Student: What is the starting design, and how does it sit?

The target is a bacterial CHC2-type zinc finger domain-containing protein: MRYFSDDLLRRLRNQIAFIGLFNRLAWPHKRRGDQLAFLCPRCGETHSAINPRTNLARCFHCQTNFNPIDFTMSARECDFVEAVHYLAPMLPGEENLTPLE

The binder is a nanobody: QVQLQESGGGLVQAGGSLRLSCAASGFTISTYSMGWYRQAPGKEREFVAAIGRSGSTLYADSVKGRFTISRDNAKNTVYLQMNSLKPEDTAVYYCAAFRGWGGLGGAYWGQGTQVTVSS

Computed backbone of the complex, before any changes:
Amino acid sequence: MRYFSDDLLRRLRNQIAFIGLFNRLAWPHKRRGDQLAFLCPRCGETHSAINPRTNLARCFHCQTNFNPIDFTMSARECDFVEAVHYLAPMLPGEENLTPLE
Amino acid sequence: QVQLQESGGGLVQAGGSLRLSCAASGFTISTYSMGWYRQAPGKEREFVAAIGRSGSTLYADSVKGRFTISRDNAKNTVYLQMNSLKPEDTAVYYCAAFRGWGGLGGAYWGQGTQVTVSS
Repeated sequence: MRYFSDDLLRRLRNQIAFIGLFNRLAWPHKRRGDQLAFLCPRCGETHSAINPRTNLARCFHCQTNFNPIDFTMSARECDFVEAVHYLAPMLPGEENLTPLE
Repeated sequence: QVQLQESGGGLVQAGGSLRLSCAASGFTISTYSMGWYRQAPGKEREFVAAIGRSGSTLYADSVKGRFTISRDNAKNTVYLQMNSLKPEDTAVYYCAAFRGWGGLGGAYWGQGTQVTVSS
């Protein structure tokens, strides 16, 4: 079984800004005042916002919360490992993503 | 056979208008969110506008107030009305359909239509 360090996963959940992720994914989004609305990858509606304190994207239609890993998995239709590999280059400085065995 | 076919592109002077159409065949757009993207030569594809299943809309900041996305589920068609066009709007415009379950990985894409805005 391969897995990633807890520190890497914590950084991916907390240090990936959704605006950067949306731009990299070319994901539908817009600023609404101080809020960032996005197209929900689960239900396809747009009533949504980012909570900056928790770094969670929330769709108010289907009441789903997404951290950056969850969002990437849903938006790209990929698994956890693929999402981590996709997100890691977005962290400050490059990291070698050699899985622990 | 699933297909999205864009039309309405062309050459237009700055300040002008164009209306792009995206006709779907092989599926019905009523259960899909629809979007428009664009790509200029040598640049990454960028989001332009999206419309959800209930008609709610999102626009990139660069086009807000100038472009309007709409859908006509009865005609199985999505539109992009582009007003006050600028040279920086020059790009190939792509239509996309996605269900929200699979994100962009499960999306259908058109082949694109060229929009060229001259000074």

Tutor: The structures and the effects on binding are all computational predictions, untested by experiment. Binder Y37, F47, A50 and L58, numbered sequentially along the chain, gather around target P28, while binder S33, L58 and F98 meet target L39. CDR2 hydrogen-bonds to target C43, E45 and T46, and the CDR3 backbone to target P41, R42 and E77.

Student: In CDR2, S54 hydrogen-bonds to target E45, and S56 to target T46. What does S54->R/S56->R do?

Tutor: It scores far below the start, and no reliable pose emerges. Two long arginines may not fit where serines make short-range bonds, though their effects cannot be separated.

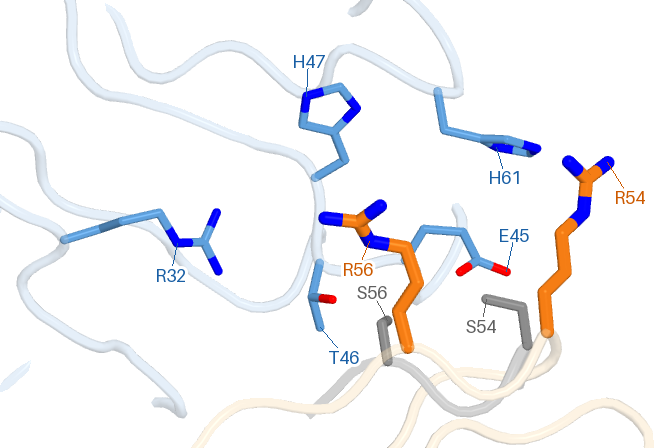
S54->R/S56->R near target R32, E45, T46, H47 and H61, with old side chains gray, new ones orange and target residues blue. These views use one predicted model apiece and draw its polar contacts as dashes; the text counts only contacts that most of the models share.

Student: L104 in CDR3 has no consistent target contact. What about L104->P?

Tutor: It is predicted to be harmless but no help. Proline rests against target W27, and binder S56 and W101 gain contacts, apparently without net benefit. The start remains the parent sequence, on which variants are built.

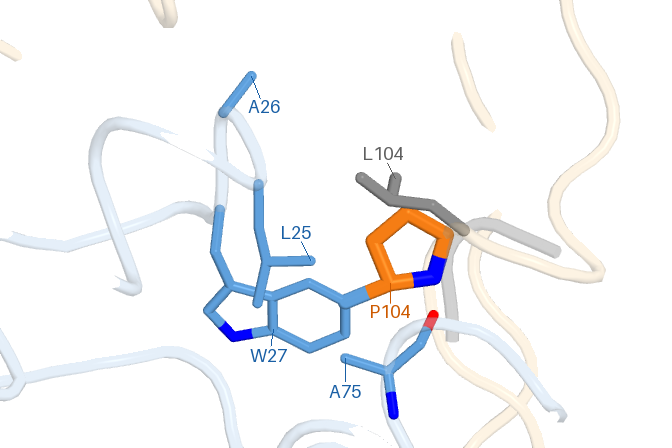
L104->P beside target L25, A26, W27 and A75.

Student: Y59 in CDR2 only grazes target H29 and K30. How does Y59->N fare?

Tutor: This variant is predicted to bind much more tightly and becomes the parent sequence. Asparagine grazes the same residues, while binder L58 gains contact with target H29. CDR2 may settle better, but the contacts hardly explain so large a gain.

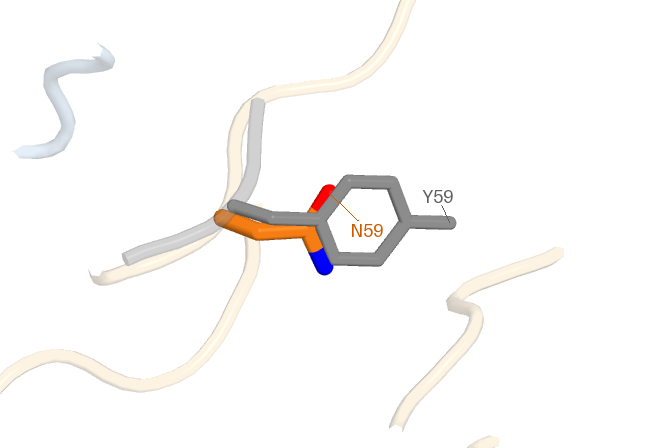
Y59->N, with no target residue near enough to draw.

Student: And S33->G/G100->V? S33 in CDR1 touches target L39 and bonds to the target G44 backbone; G100 in CDR3 skims target P41 and R42.

Tutor: The pair is computed to be strongly unfavorable. Valine reaches target R42 and binder R99 forms a salt bridge with target E77, but glycine scarcely meets serine's former partners. Losing that side chain may be the cost, though neither substitution is isolated.

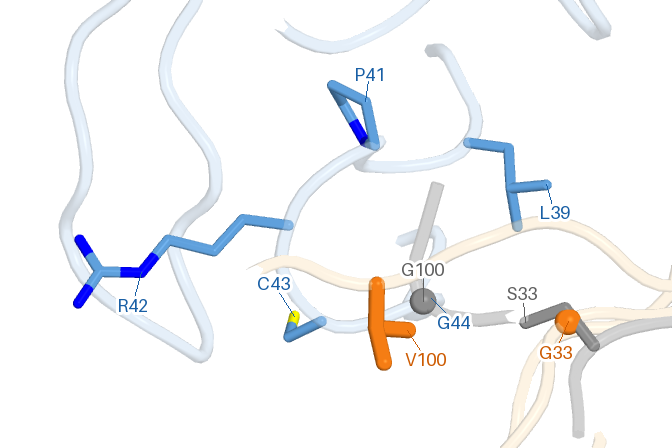
S33->G/G100->V with target L39 and P41 through G44.

Student: L58 in CDR2 nestles among target P28, H29, K30, A37, F38, L39 and T46. What happens with L58->A?

Tutor: It is predicted to weaken binding. Alanine keeps only target H29 and K30, and a new backbone bond from binder T57 to target K30 does not compensate. A methyl group probably underfills this patch.

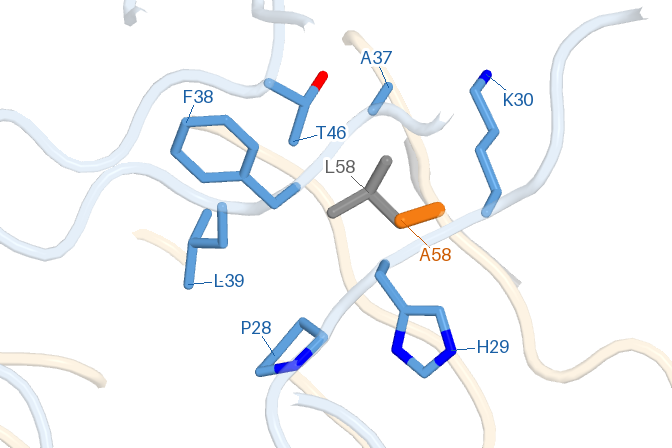
L58->A among target P28 through K30, A37 through L39, and T46.

Student: Binder N59 lightly touches target H29 and K30. What about N59->F?

Tutor: That scores far below the parent sequence. Phenylalanine just brushes target H29. Both it and tyrosine trail asparagine, suggesting that an aromatic ring is unwelcome here, for reasons the contacts do not show.

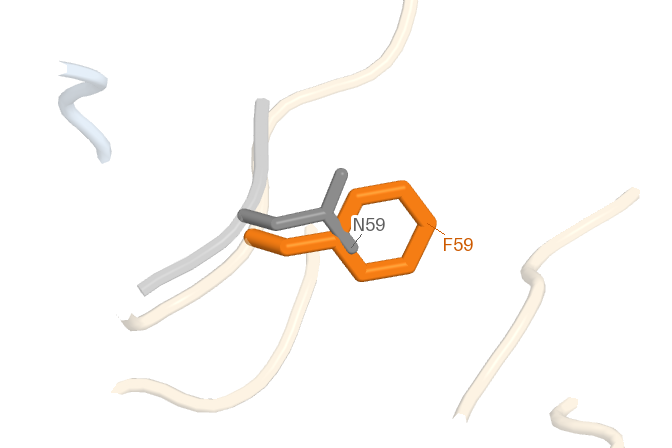
N59->F, with no target residue within drawing range.

Student: What does L58->D do to the leucine's seat around target P28 and L39?

Tutor: The variant is predicted to bind much more weakly, and it cannot be placed with confidence. Burying a short, charged side chain against a largely nonpolar patch is probably costly.

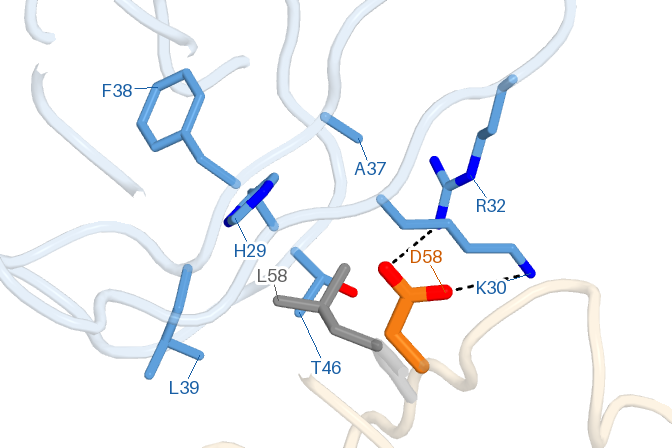
L58->D near target H29, K30, R32, A37, F38, L39 and T46.

Student: G52 in CDR2 skims target G44 and T46, and the G106 backbone in CDR3 bonds to target E77. How about G52->Y/G106->D?

Tutor: Together they are predicted to be very harmful, leaving no dependable pose. Tyrosine could crowd the target loop, aspartate could repel target E77, or both.

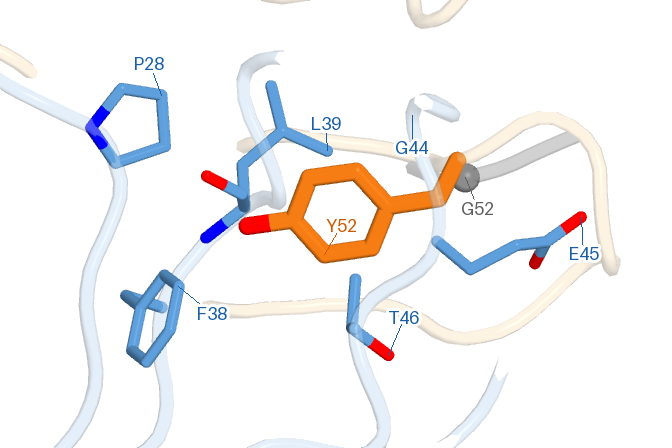
G52->Y, laid onto the earlier design's pose, with target P28, F38, L39 and G44 through T46.

Student: And G106->S alone, at that backbone contact with target E77?

Tutor: It scores above the parent sequence and is carried forward. Serine keeps the backbone bond and adds one from its hydroxyl to the same carboxylate, a likely source of the gain. The binder G103 backbone also bonds there, and binder L104 meets target A26.

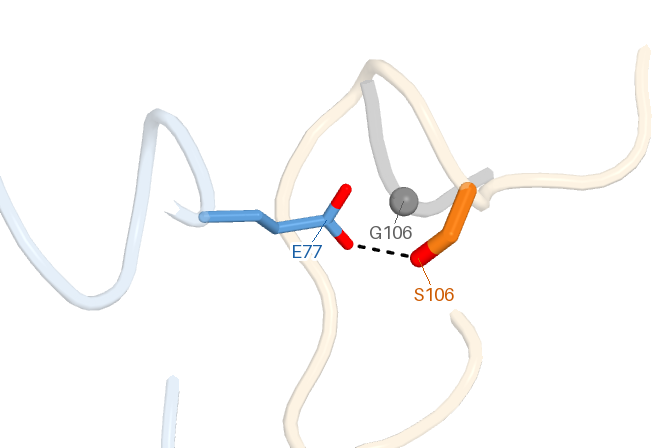
G106->S beside target E77.

Student: Binder N59 now rests on target K30, and F98 in CDR3 covers target P28 and L39. What does N59->S/F98->T give?

Tutor: It is computed to be highly unfavorable. Serine only skims target H29 and K30, and threonine target L39. Binder R53 gains a salt bridge to target E45, but binder Y37 loses its bond to target A26. Lost aromatic packing is a plausible cause, as is losing the asparagine.

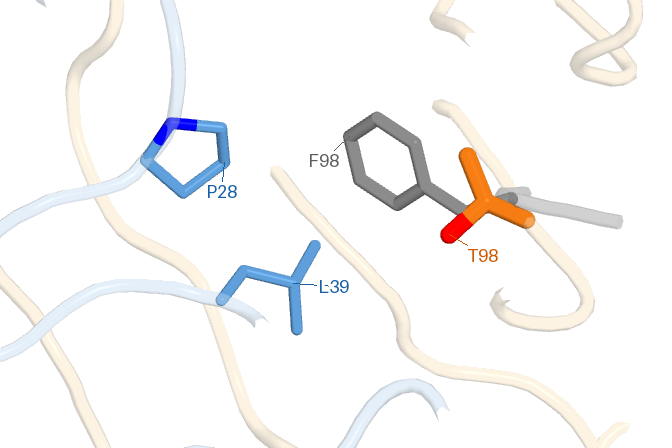
F98->T beside target P28 and L39.

Student: With the same contacts in play, how does N59->Y/F98->L compare?

Tutor: It too scores far below the parent sequence. Both new side chains make only glancing contact, and backbone bonds to target G44 and E77 disappear. Tyrosine already fares poorly at 59, so leucine's share is unclear.

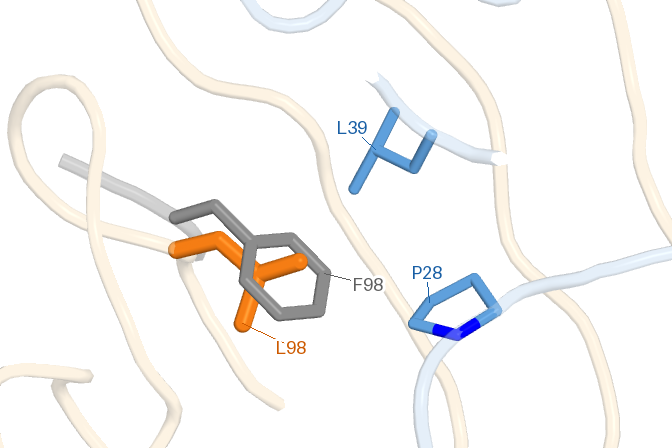
F98->L beside target P28 and L39.

Student: In CDR2, A50 touches target P28, and R53 bonds to the backbone of target C43 and G44. What about A50->F/R53->V?

Tutor: That is predicted to weaken binding greatly. Phenylalanine reaches target P28 and L39, but binder F98 loses the former and binder S33 the latter. Valine's backbone bonds to target E45 instead. The ring may displace its neighbors, and arginine's bonds may be missed.

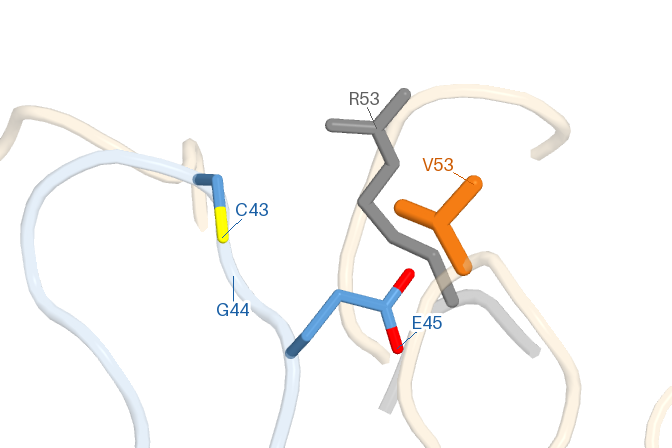
R53->V beside target C43, G44 and E45.

Student: Binder L58 still fills its broad patch, while G102 in CDR3 grazes target W27, S74 and E77. And L58->Y/G102->Q?

Tutor: The pair is predicted to be very harmful, with no trustworthy pose. Tyrosine may be too large for the leucine's place, or CDR3 may need glycine's flexibility.

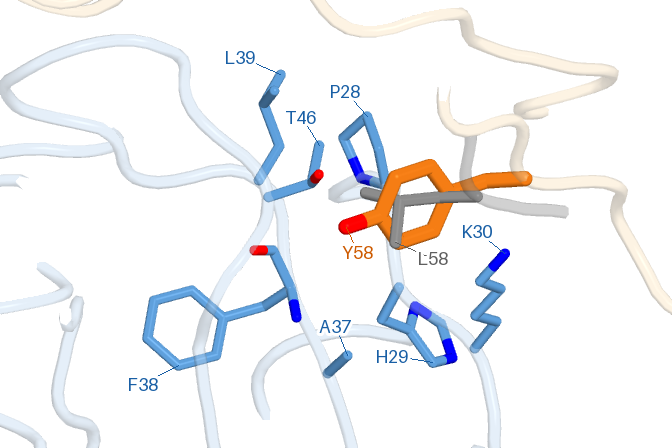
L58->Y among target P28 through K30, A37 through L39, and T46.

Student: G105 in CDR3 hardly reaches target E77. What does G105->H change?

Tutor: It scores about level with the parent sequence and is not kept. Histidine only brushes target R76 and E77, so it probably lies at the rim. Binder R53 loses its backbone bond to target G44 without evident cost.

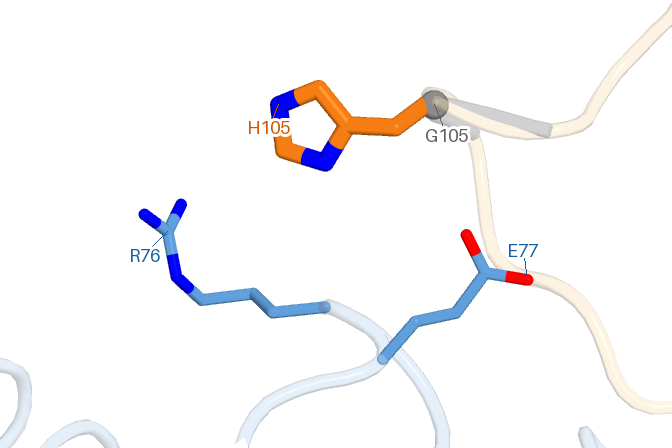
G105->H beside target R76 and E77.

Student: W101 in CDR3 lies against target R42. What about W101->G?

Tutor: It is computed to be neutral, and tryptophan stays. Glycine makes backbone bonds with target P41 and R42, while binder R53 trades its bond to target G44 for a salt bridge with target E45. Backbone pairing may make up for the ring.

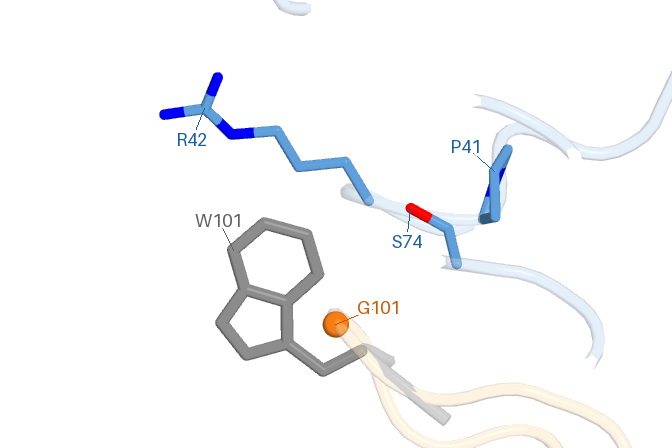
W101->G near target P41, R42 and S74.

Student: Binder S33 still contacts target L39 and G44, and binder G100 skims target P41 and R42. How does S33->A/G100->V do?

Tutor: It is predicted to strengthen binding and is kept. Alanine gives up the hydrogen bond but fits against target L39 and G44, and valine meets target C43. The contrast with S33->G/G100->V suggests that position 33 needs a small side chain, although the parent sequences differ and neither substitution earns the credit alone.

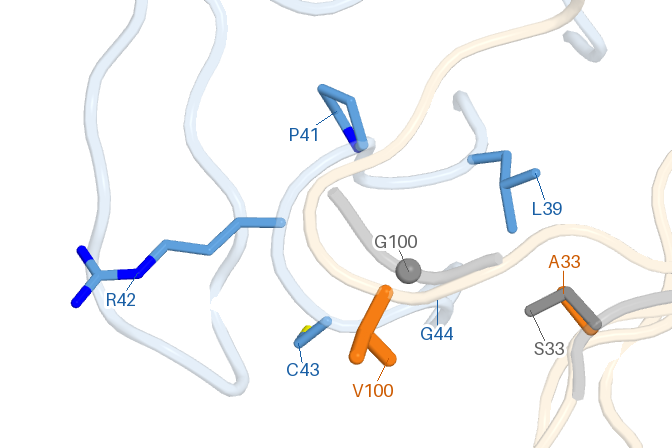
S33->A/G100->V with target L39 and P41 through G44.

Student: Which design comes out best overall?

Tutor: The one carrying S33->A/Y59->N/G100->V/G106->S, which scores far above the start and has a confidently modeled interface: QVQLQESGGGLVQAGGSLRLSCAASGFTISTYAMGWYRQAPGKEREFVAAIGRSGSTLNADSVKGRFTISRDNAKNTVYLQMNSLKPEDTAVYYCAAFRVWGGLGSAYWGQGTQVTVSS

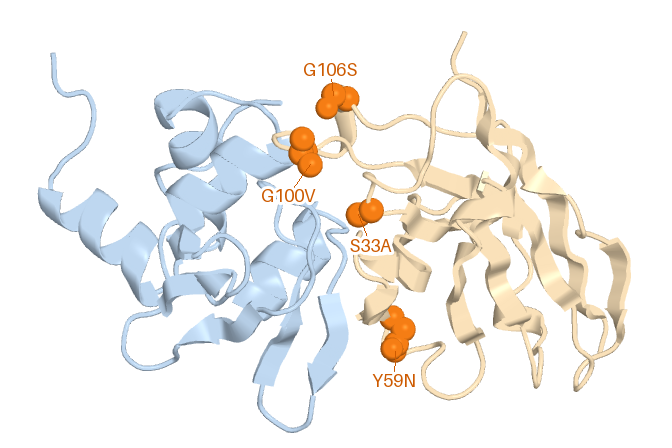
The final complex, with the target pale blue, the binder pale orange and side chains that differ from the start as orange spheres.

Student: So what does this target want from a binder?

Tutor: The predictions favor snug nonpolar cover over target P28 and L39, from binder L58 together with A33, F47, A50 and F98. Along the target loop from P41 to T46, they favor hydrogen bonds from binder R53, S54, S56 and the CDR3 backbone, with V100 alongside. The clearest single gains are asparagine at binder position 59 and serine at 106, whose hydroxyl meets target E77. Binder positions 101, 104 and 105 appear tolerant.

The predictions disfavor a small or acidic residue at binder position 58 and an aromatic one at 59. Less certainly, since the evidence comes from paired substitutions, they disfavor glycine at 33, losing the ring at 98, and added bulk at 50, 52, 54, 56 or 58.